Engineer: The target is a DUF2489 domain-containing protein from Chloroflexota.

Target sequence: MTDHILKEIEKIGGWAEELIHKTQDMQQDDAQQVYAAAEELYHVWQTILNTEQLTPDEAIQAMKELRRPLNTISGFTHPHVVSQYENIPDDIQKLYQRIQSSSARLVNEMMDALGI

Starting minibinder: MSKTELLDYELKSPEEVIEKIVEKVKELESLSPKEARRYAILIGLKGKTYFVHIRKNKKGKIHLFIRDDSGNEIAFEVESEEQLREKLTKFLSQ

Predicted starting complex, target first:
């Protein structure tokens, strides 16, 4: 039985890893930040899953902890940030778009799962 | 420098947020595009979270992007400290 939010976070990690392998210099360093944030997000969510029943205040605090890596992922892959890189190939553009879409969905799914 | 510096602040007021961002913009204004670093800034303010990205483009102009955790966002080239403060004040007050 596998949690779908963890699977989605794993997809983001995989796409960030592809970016790391396909880019260089500052673009690659930024992709490493996304990968590290995806790992942090995975571990924070896994900890939440292993916690028995959260109070409403604990759910709000959990979402605050999730926001930091989520904002790192969505921020570094946002079109207004990605536009700093020149001549991005179509396959790399698609990786950024997938990460963006997935991170936006995760925000809503995590809030729903936490009841907030 | 070509690296992006990731910063993380917990701040107490919109005024502190604006001053921090103005500080980073001023740091970049004195540097050539080749020397300028980039900033990615996570800001916590009264339970809300913001992501800020600041860079100097090839024309030597500073580009600023800011997004809150509700999906509101603005992006613009910084033309003056007065314009920067006005746009940030408006964004943070919504």
């Amino acid at each position: 039985m596998t949690d779908h939010i963890l699977k989605e976070i794993e997809k983001i990690g995989g796409w960030a890893e592809e970016l790391i392998h396909k880019t260089q210099d500052m673009q690659q360093d930024d992709a490493q930040q996304v990968y590290a944030a995806a790992e942090e997000l995975y571990h924070v969510w896994q900890t939440i899953l292993n916690t028995e029943q959260l109070t409403p205040d604990e759910a709000i605090q959990a979402m605050k902890e999730l926001r930091r890596p989520l904002n790192t992922i969505s921020g570094f892959t946002h079109p207004h940030v990605v536009s700093q890189y020149e001549n991005i190939p179509d396959d790399i553009q698609k990786l950024y778009q997938r990460i963006q879409s997935s991170s936006a969905r995760l925000v809503n799914e995590m809030m729903d799962a936490l009841g907030i | 420098m070509s690296k992006t510096e990731l910063l993380d602040y917990e701040l107490k007021s919109p005024e502190e947020v604006i001053e921090k961002i103005v500080e980073k913009v001023k740091e970049l204004e004195s540097l050539s595009p080749k020397e300028a670093r980039r900033y990615a800034i996570l800001i916590g303010l009264k339970g809300k979270t913001y992501f800020v990205h600041i860079r100097k483009n090839k024309k030597g102009k500073i580009h600023l992007f800011i997004r809150d955790d509700s999906g509101n966002e603005i992006a613009f080239e910084v033309e003056s400290e007065e314009q920067l403060r006005e746009k940030l004040t408006k964004f943070l007050s919504q």

Every effect on binding discussed here rests on computed structures and interfaces, not on measurement.

What do L6F and H53R do to the binder?

Analyst: They are predicted to be strongly deleterious. L6, on strand 1, only grazes target Q33 and F76, while H53, on strand 3, rests against target V81. A long, charged arginine may suit that nonpolar spot poorly, but the mutant has no reliable modelled pose to check.

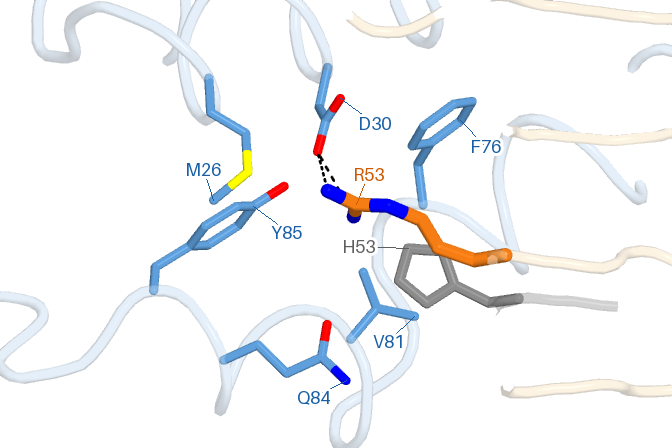
H53R near target F76, V81 and Q84, with the old side chain gray, the new one orange and target residues blue. Throughout, dashed lines are the polar contacts of just the one model drawn; the text counts only contacts that most of the models share.

Engineer: What about G47R with R67W?

Analyst: The pair is predicted to be deleterious. Loop residue 47 trades a glancing contact with target K64 for one with I60. On strand 4, binder R67 hydrogen-bonds to target S74, whereas tryptophan lies against N71 and S74. Binder R55 also loses its hydrogen bonds, so the cost may be distributed.

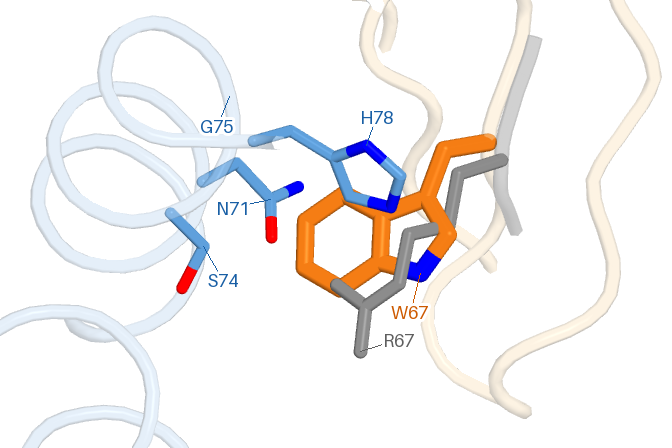
R67W beside target N71 and S74.

Engineer: And T4L with E73H?

Analyst: This mutant is predicted to be beneficial and becomes the parent. On strand 1, leucine gives up threonine's hydrogen bond to target D30 but sits against Q33 and F76, plausibly a good nonpolar match for that aromatic ring. On strand 5, histidine replaces a hydrogen bond to target H78 with packing. Either edit could be responsible.

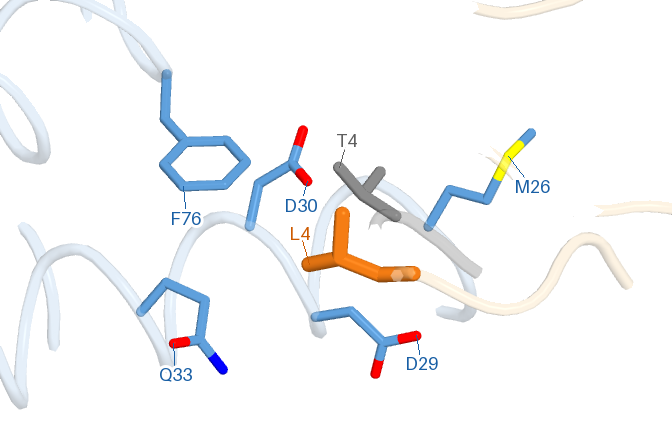
T4L among target D30, Q33 and F76.

Engineer: How do R55M and R67L fare?

Analyst: They are predicted to be beneficial, and both carry forward into the new parent. On strand 3, methionine keeps arginine's contacts with target M26 and Q84 without the charge. Binder R67, by now only brushing the target, becomes a leucine that settles against S74. Binder R38 and T49 gain hydrogen bonds to target Y85 and N71, so the benefit may be partly indirect.

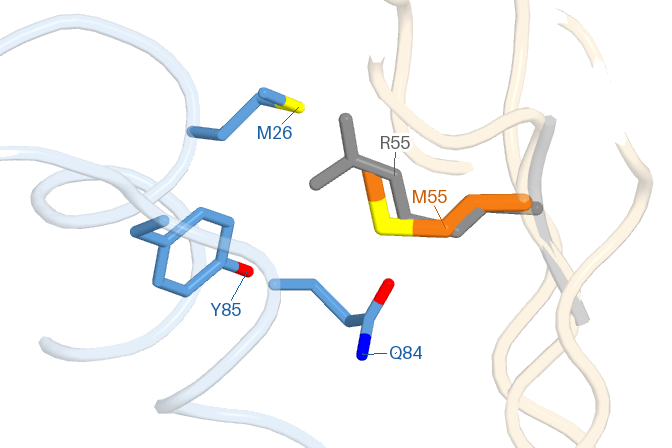
R55M next to target M26 and Q84.

Engineer: What happens with Y9H and L42A?

Analyst: The combination is predicted to be neutral, so the parent stays. Position 9, on strand 1, makes no lasting contact either way. On strand 2, alanine still meets target R68, suggesting that leucine's bulk is dispensable.

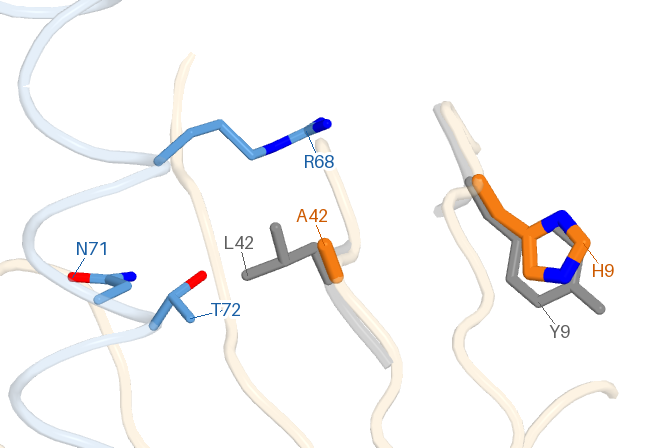
L42A near target R68.

Engineer: And E10S with L42Y?

Analyst: These too are predicted to be neutral. Position 10, on strand 1, stays clear of the target. Tyrosine keeps the R68 contact and hydrogen-bonds to target T72, but binder T49 loses its hold on N71, perhaps cancelling any gain.

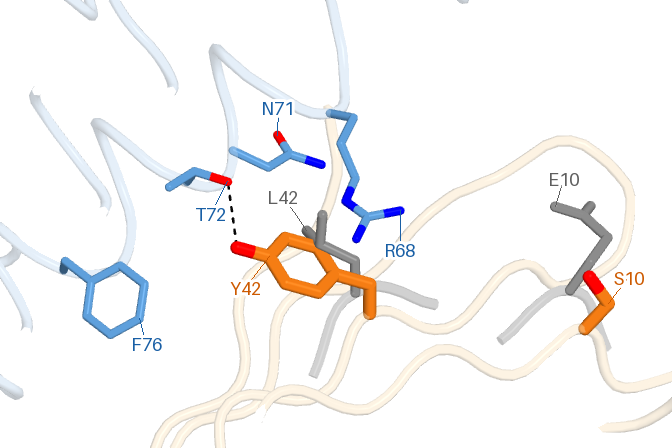
L42Y alongside target R68 and T72.

Engineer: What of G44D and H53G?

Analyst: That mutant is predicted to be deleterious. Neither residue at 44, on strand 2, engages the target. Glycine at 53 removes the contact with target V81 and may loosen the strand, making it the likelier cause.

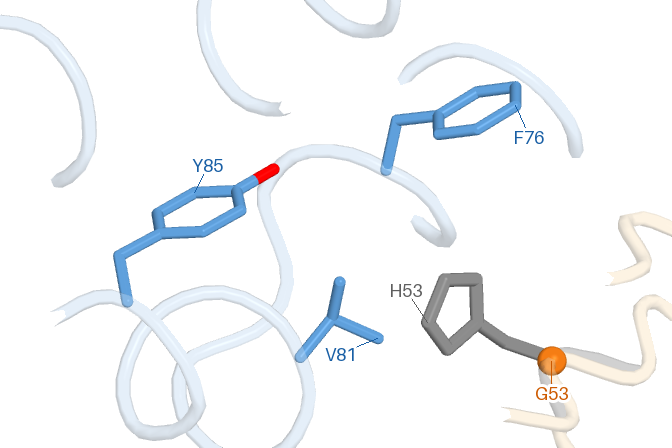
H53G opposite target V81.

Engineer: How about R38Q with F65W?

Analyst: The effect is predicted to be severely deleterious. In the parent, R38 on strand 2 forms a salt bridge with target D30 and hydrogen-bonds to Y85 and the M26 backbone. F65, on strand 4, nestles against target H78, H80 and V81. Glutamine lacks the charge and tryptophan may crowd its site, though no dependable pose emerges to confirm either idea.

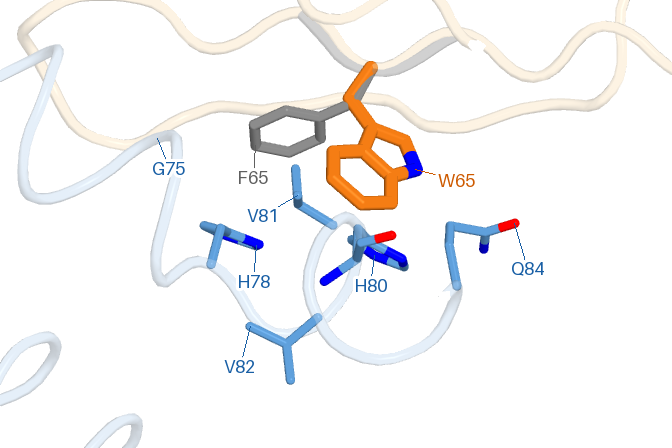
F65W, laid onto the parent's pose, near target H78, H80 and V81.

Engineer: And R38M with L67M?

Analyst: Together they are predicted to be strongly deleterious. Methionine at binder position 67 still touches target S74, but at 38 it merely skims M26, D30 and Y85. Losing arginine's polar network is the probable reason.

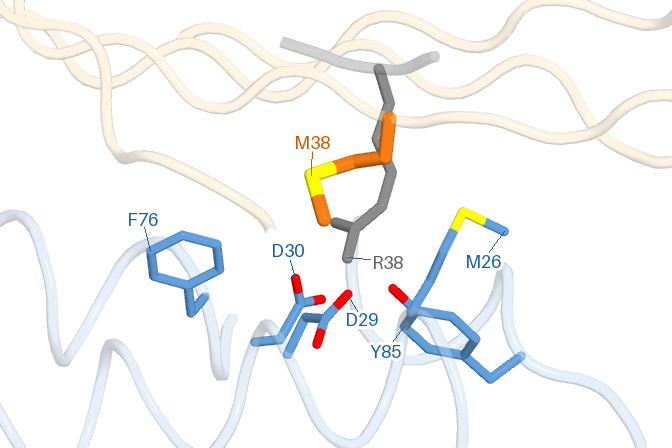
R38M near target M26, D30 and Y85.

Engineer: What do the loop edits G47S and D69E do?

Analyst: They are predicted to be neutral. Serine drops the faint contact with target K64. Glutamate still leans on target R67 but loses aspartate's salt bridge and backbone hydrogen bond, apparently at little cost.

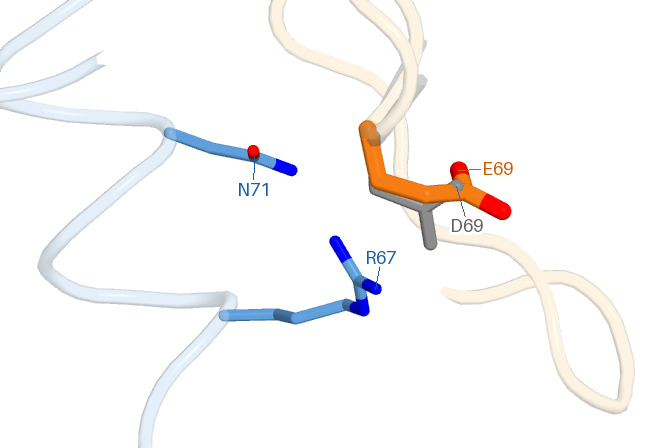
D69E beside target R67.

Engineer: And S2A with D68S?

Analyst: This pairing is predicted to be neutral. In the N-terminal loop, alanine makes lighter contact with target M26 than serine does. Binder residue 68, on strand 4, hardly reaches N71 in either form. Both positions look peripheral.

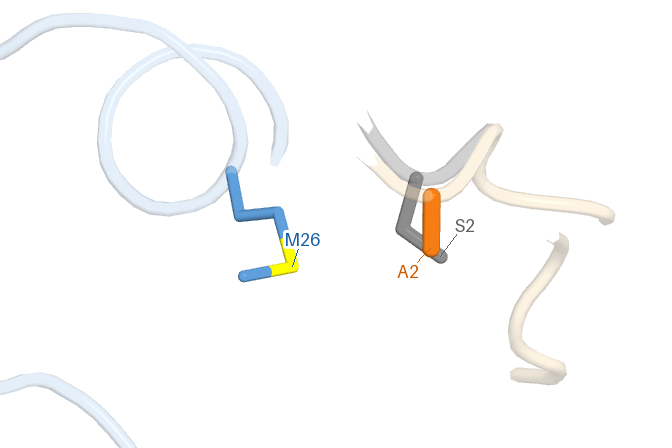
S2A near target M26.

Engineer: What about M55R with H73S?

Analyst: The change is predicted to be neutral. Arginine keeps target M26 but lets go of Q84, and serine only brushes H78 and H80. This suggests that neither M55 nor H73 is essential, although each arrived in an improved mutant.

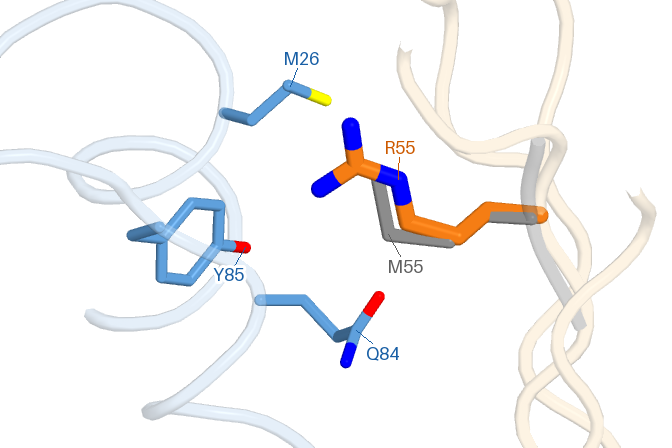
M55R near target M26 and Q84.

Engineer: How do R38L and F51R turn out?

Analyst: They are predicted to be highly deleterious. Leucine cannot reproduce R38's polar bonds. On strand 3, arginine replaces a ring that lies across target N71, T72, G75 and F76, putting charge on a likely nonpolar anchor. The mutant's placement is too uncertain to apportion blame.

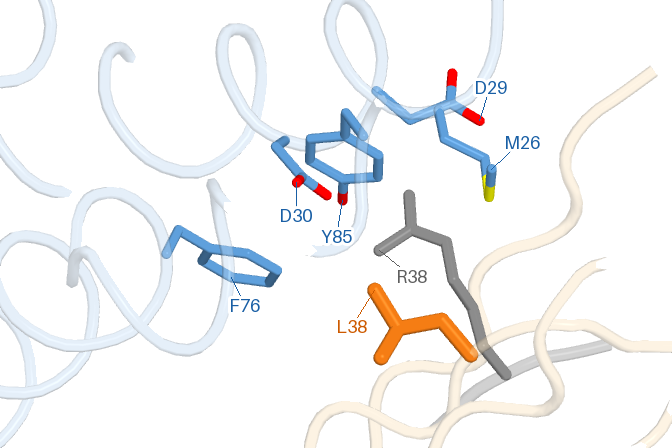
R38L, laid onto the parent's pose, near target M26, D30 and Y85.

Engineer: And D8E with H73T?

Analyst: This mutant is predicted to be neutral. On strand 1, glutamate preserves the salt bridge to target R68, while threonine touches H78 as histidine does. Both contacts seem to tolerate a different shape.

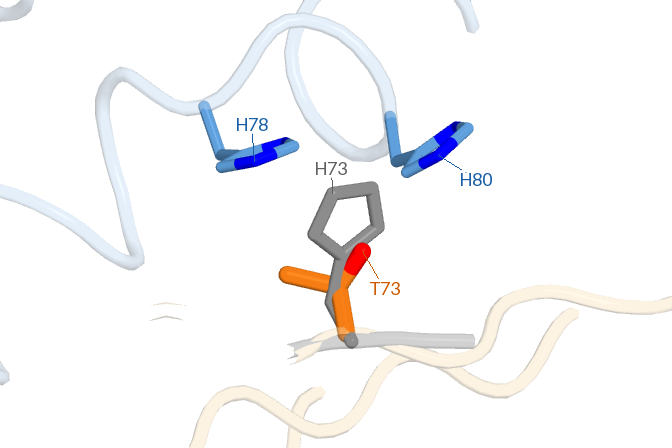
H73T beside target H78 and H80.

Engineer: What comes of R38E and H53M?

Analyst: The result is predicted to be strongly deleterious. Glutamate still touches target M26, but loses arginine's hydrogen bonds and brings negative charge close to D30. Methionine keeps target V81 and adds F76, so the charge reversal is the more plausible culprit.

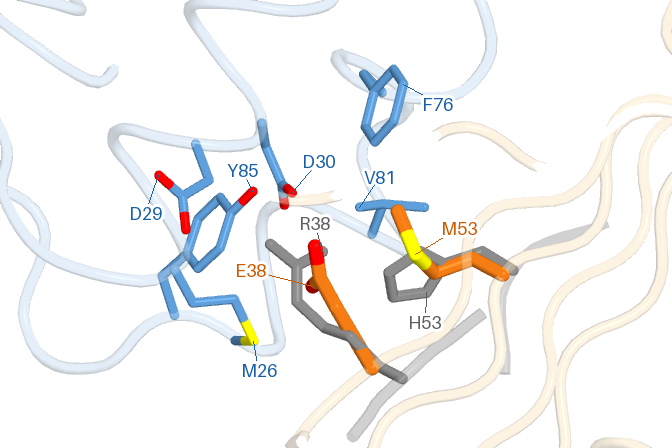
R38E and H53M among target M26, D30, F76 and V81.

Engineer: And L42N with D69E?

Analyst: These are predicted to be neutral. Asparagine meets target R68 as leucine does. Here glutamate retains both the salt bridge and the backbone hydrogen bond to target R67, so their earlier loss is not inevitable with D69E.

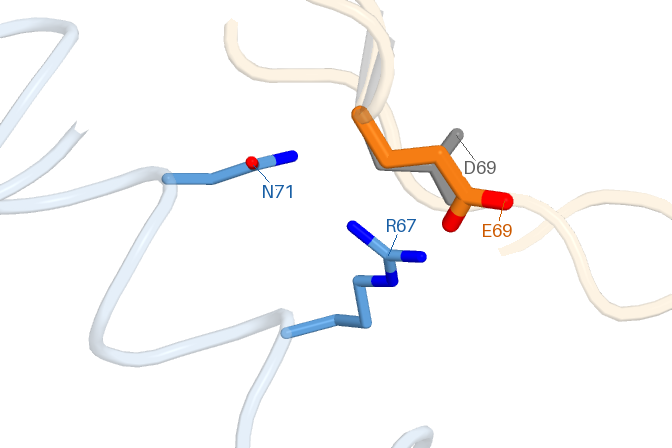
D69E with target R67 and N71.

Engineer: What about L6F with D68V?

Analyst: The pair is predicted to be neutral. Phenylalanine extends leucine's contact with target Q33 to T72 and F76, while valine loses a marginal touch on N71. Tolerance of L6F here points toward H53R as the problem in the first mutant, though the parent differs.

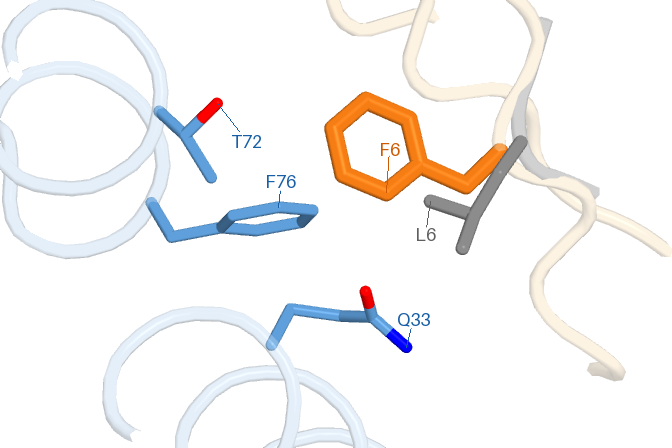
L6F against target Q33, T72 and F76.

Engineer: Which design is best overall?

Analyst: The parent carrying T4L, R55M, R67L and E73H. It is predicted to bind far better than the start, with a confidently modelled interface.

Its sequence: MSKLELLDYELKSPEEVIEKIVEKVKELESLSPKEARRYAILIGLKGKTYFVHIMKNKKGKIHLFILDDSGNHIAFEVESEEQLREKLTKFLSQ

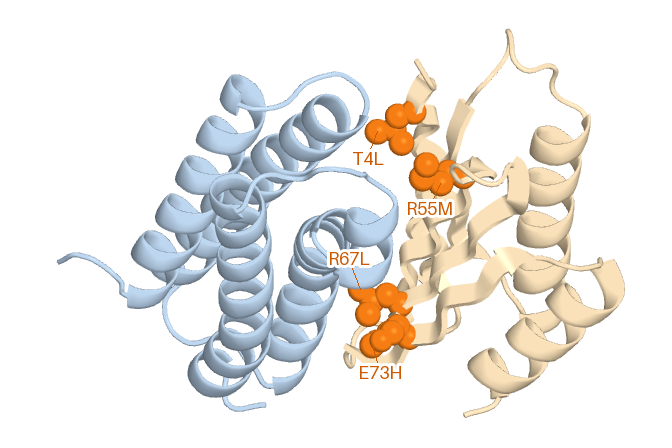
The final complex, with the target pale blue, the binder pale orange and side chains that differ from the start as orange spheres.

Engineer: What does this target want from a binder?

Analyst: The predictions favor a sheet laid against its helices, with arginine at binder position 38 bonding to target D30, Y85 and the M26 backbone. Every mutant replacing it fares much worse, though each carries another edit.

They also favor keeping F51 against target G75 and F76, H53 against V81, and F65 against H78, H80 and V81. Leucines at binder positions 4 and 67 suit target F76 and S74, although their individual contributions are unresolved. Acidic residues at 8 and 69 complement target R68 and R67, with either aspartate or glutamate tolerated. Positions 42, 55 and 73 accept varied side chains, and extra contacts at 6 or 42 bring no evident gain.

Above all, the predictions argue against losing the positive charge at 38 or placing an acid there. More tentatively, they disfavor arginine at 51 or 53, glycine at 53, and tryptophan at 65 or 67.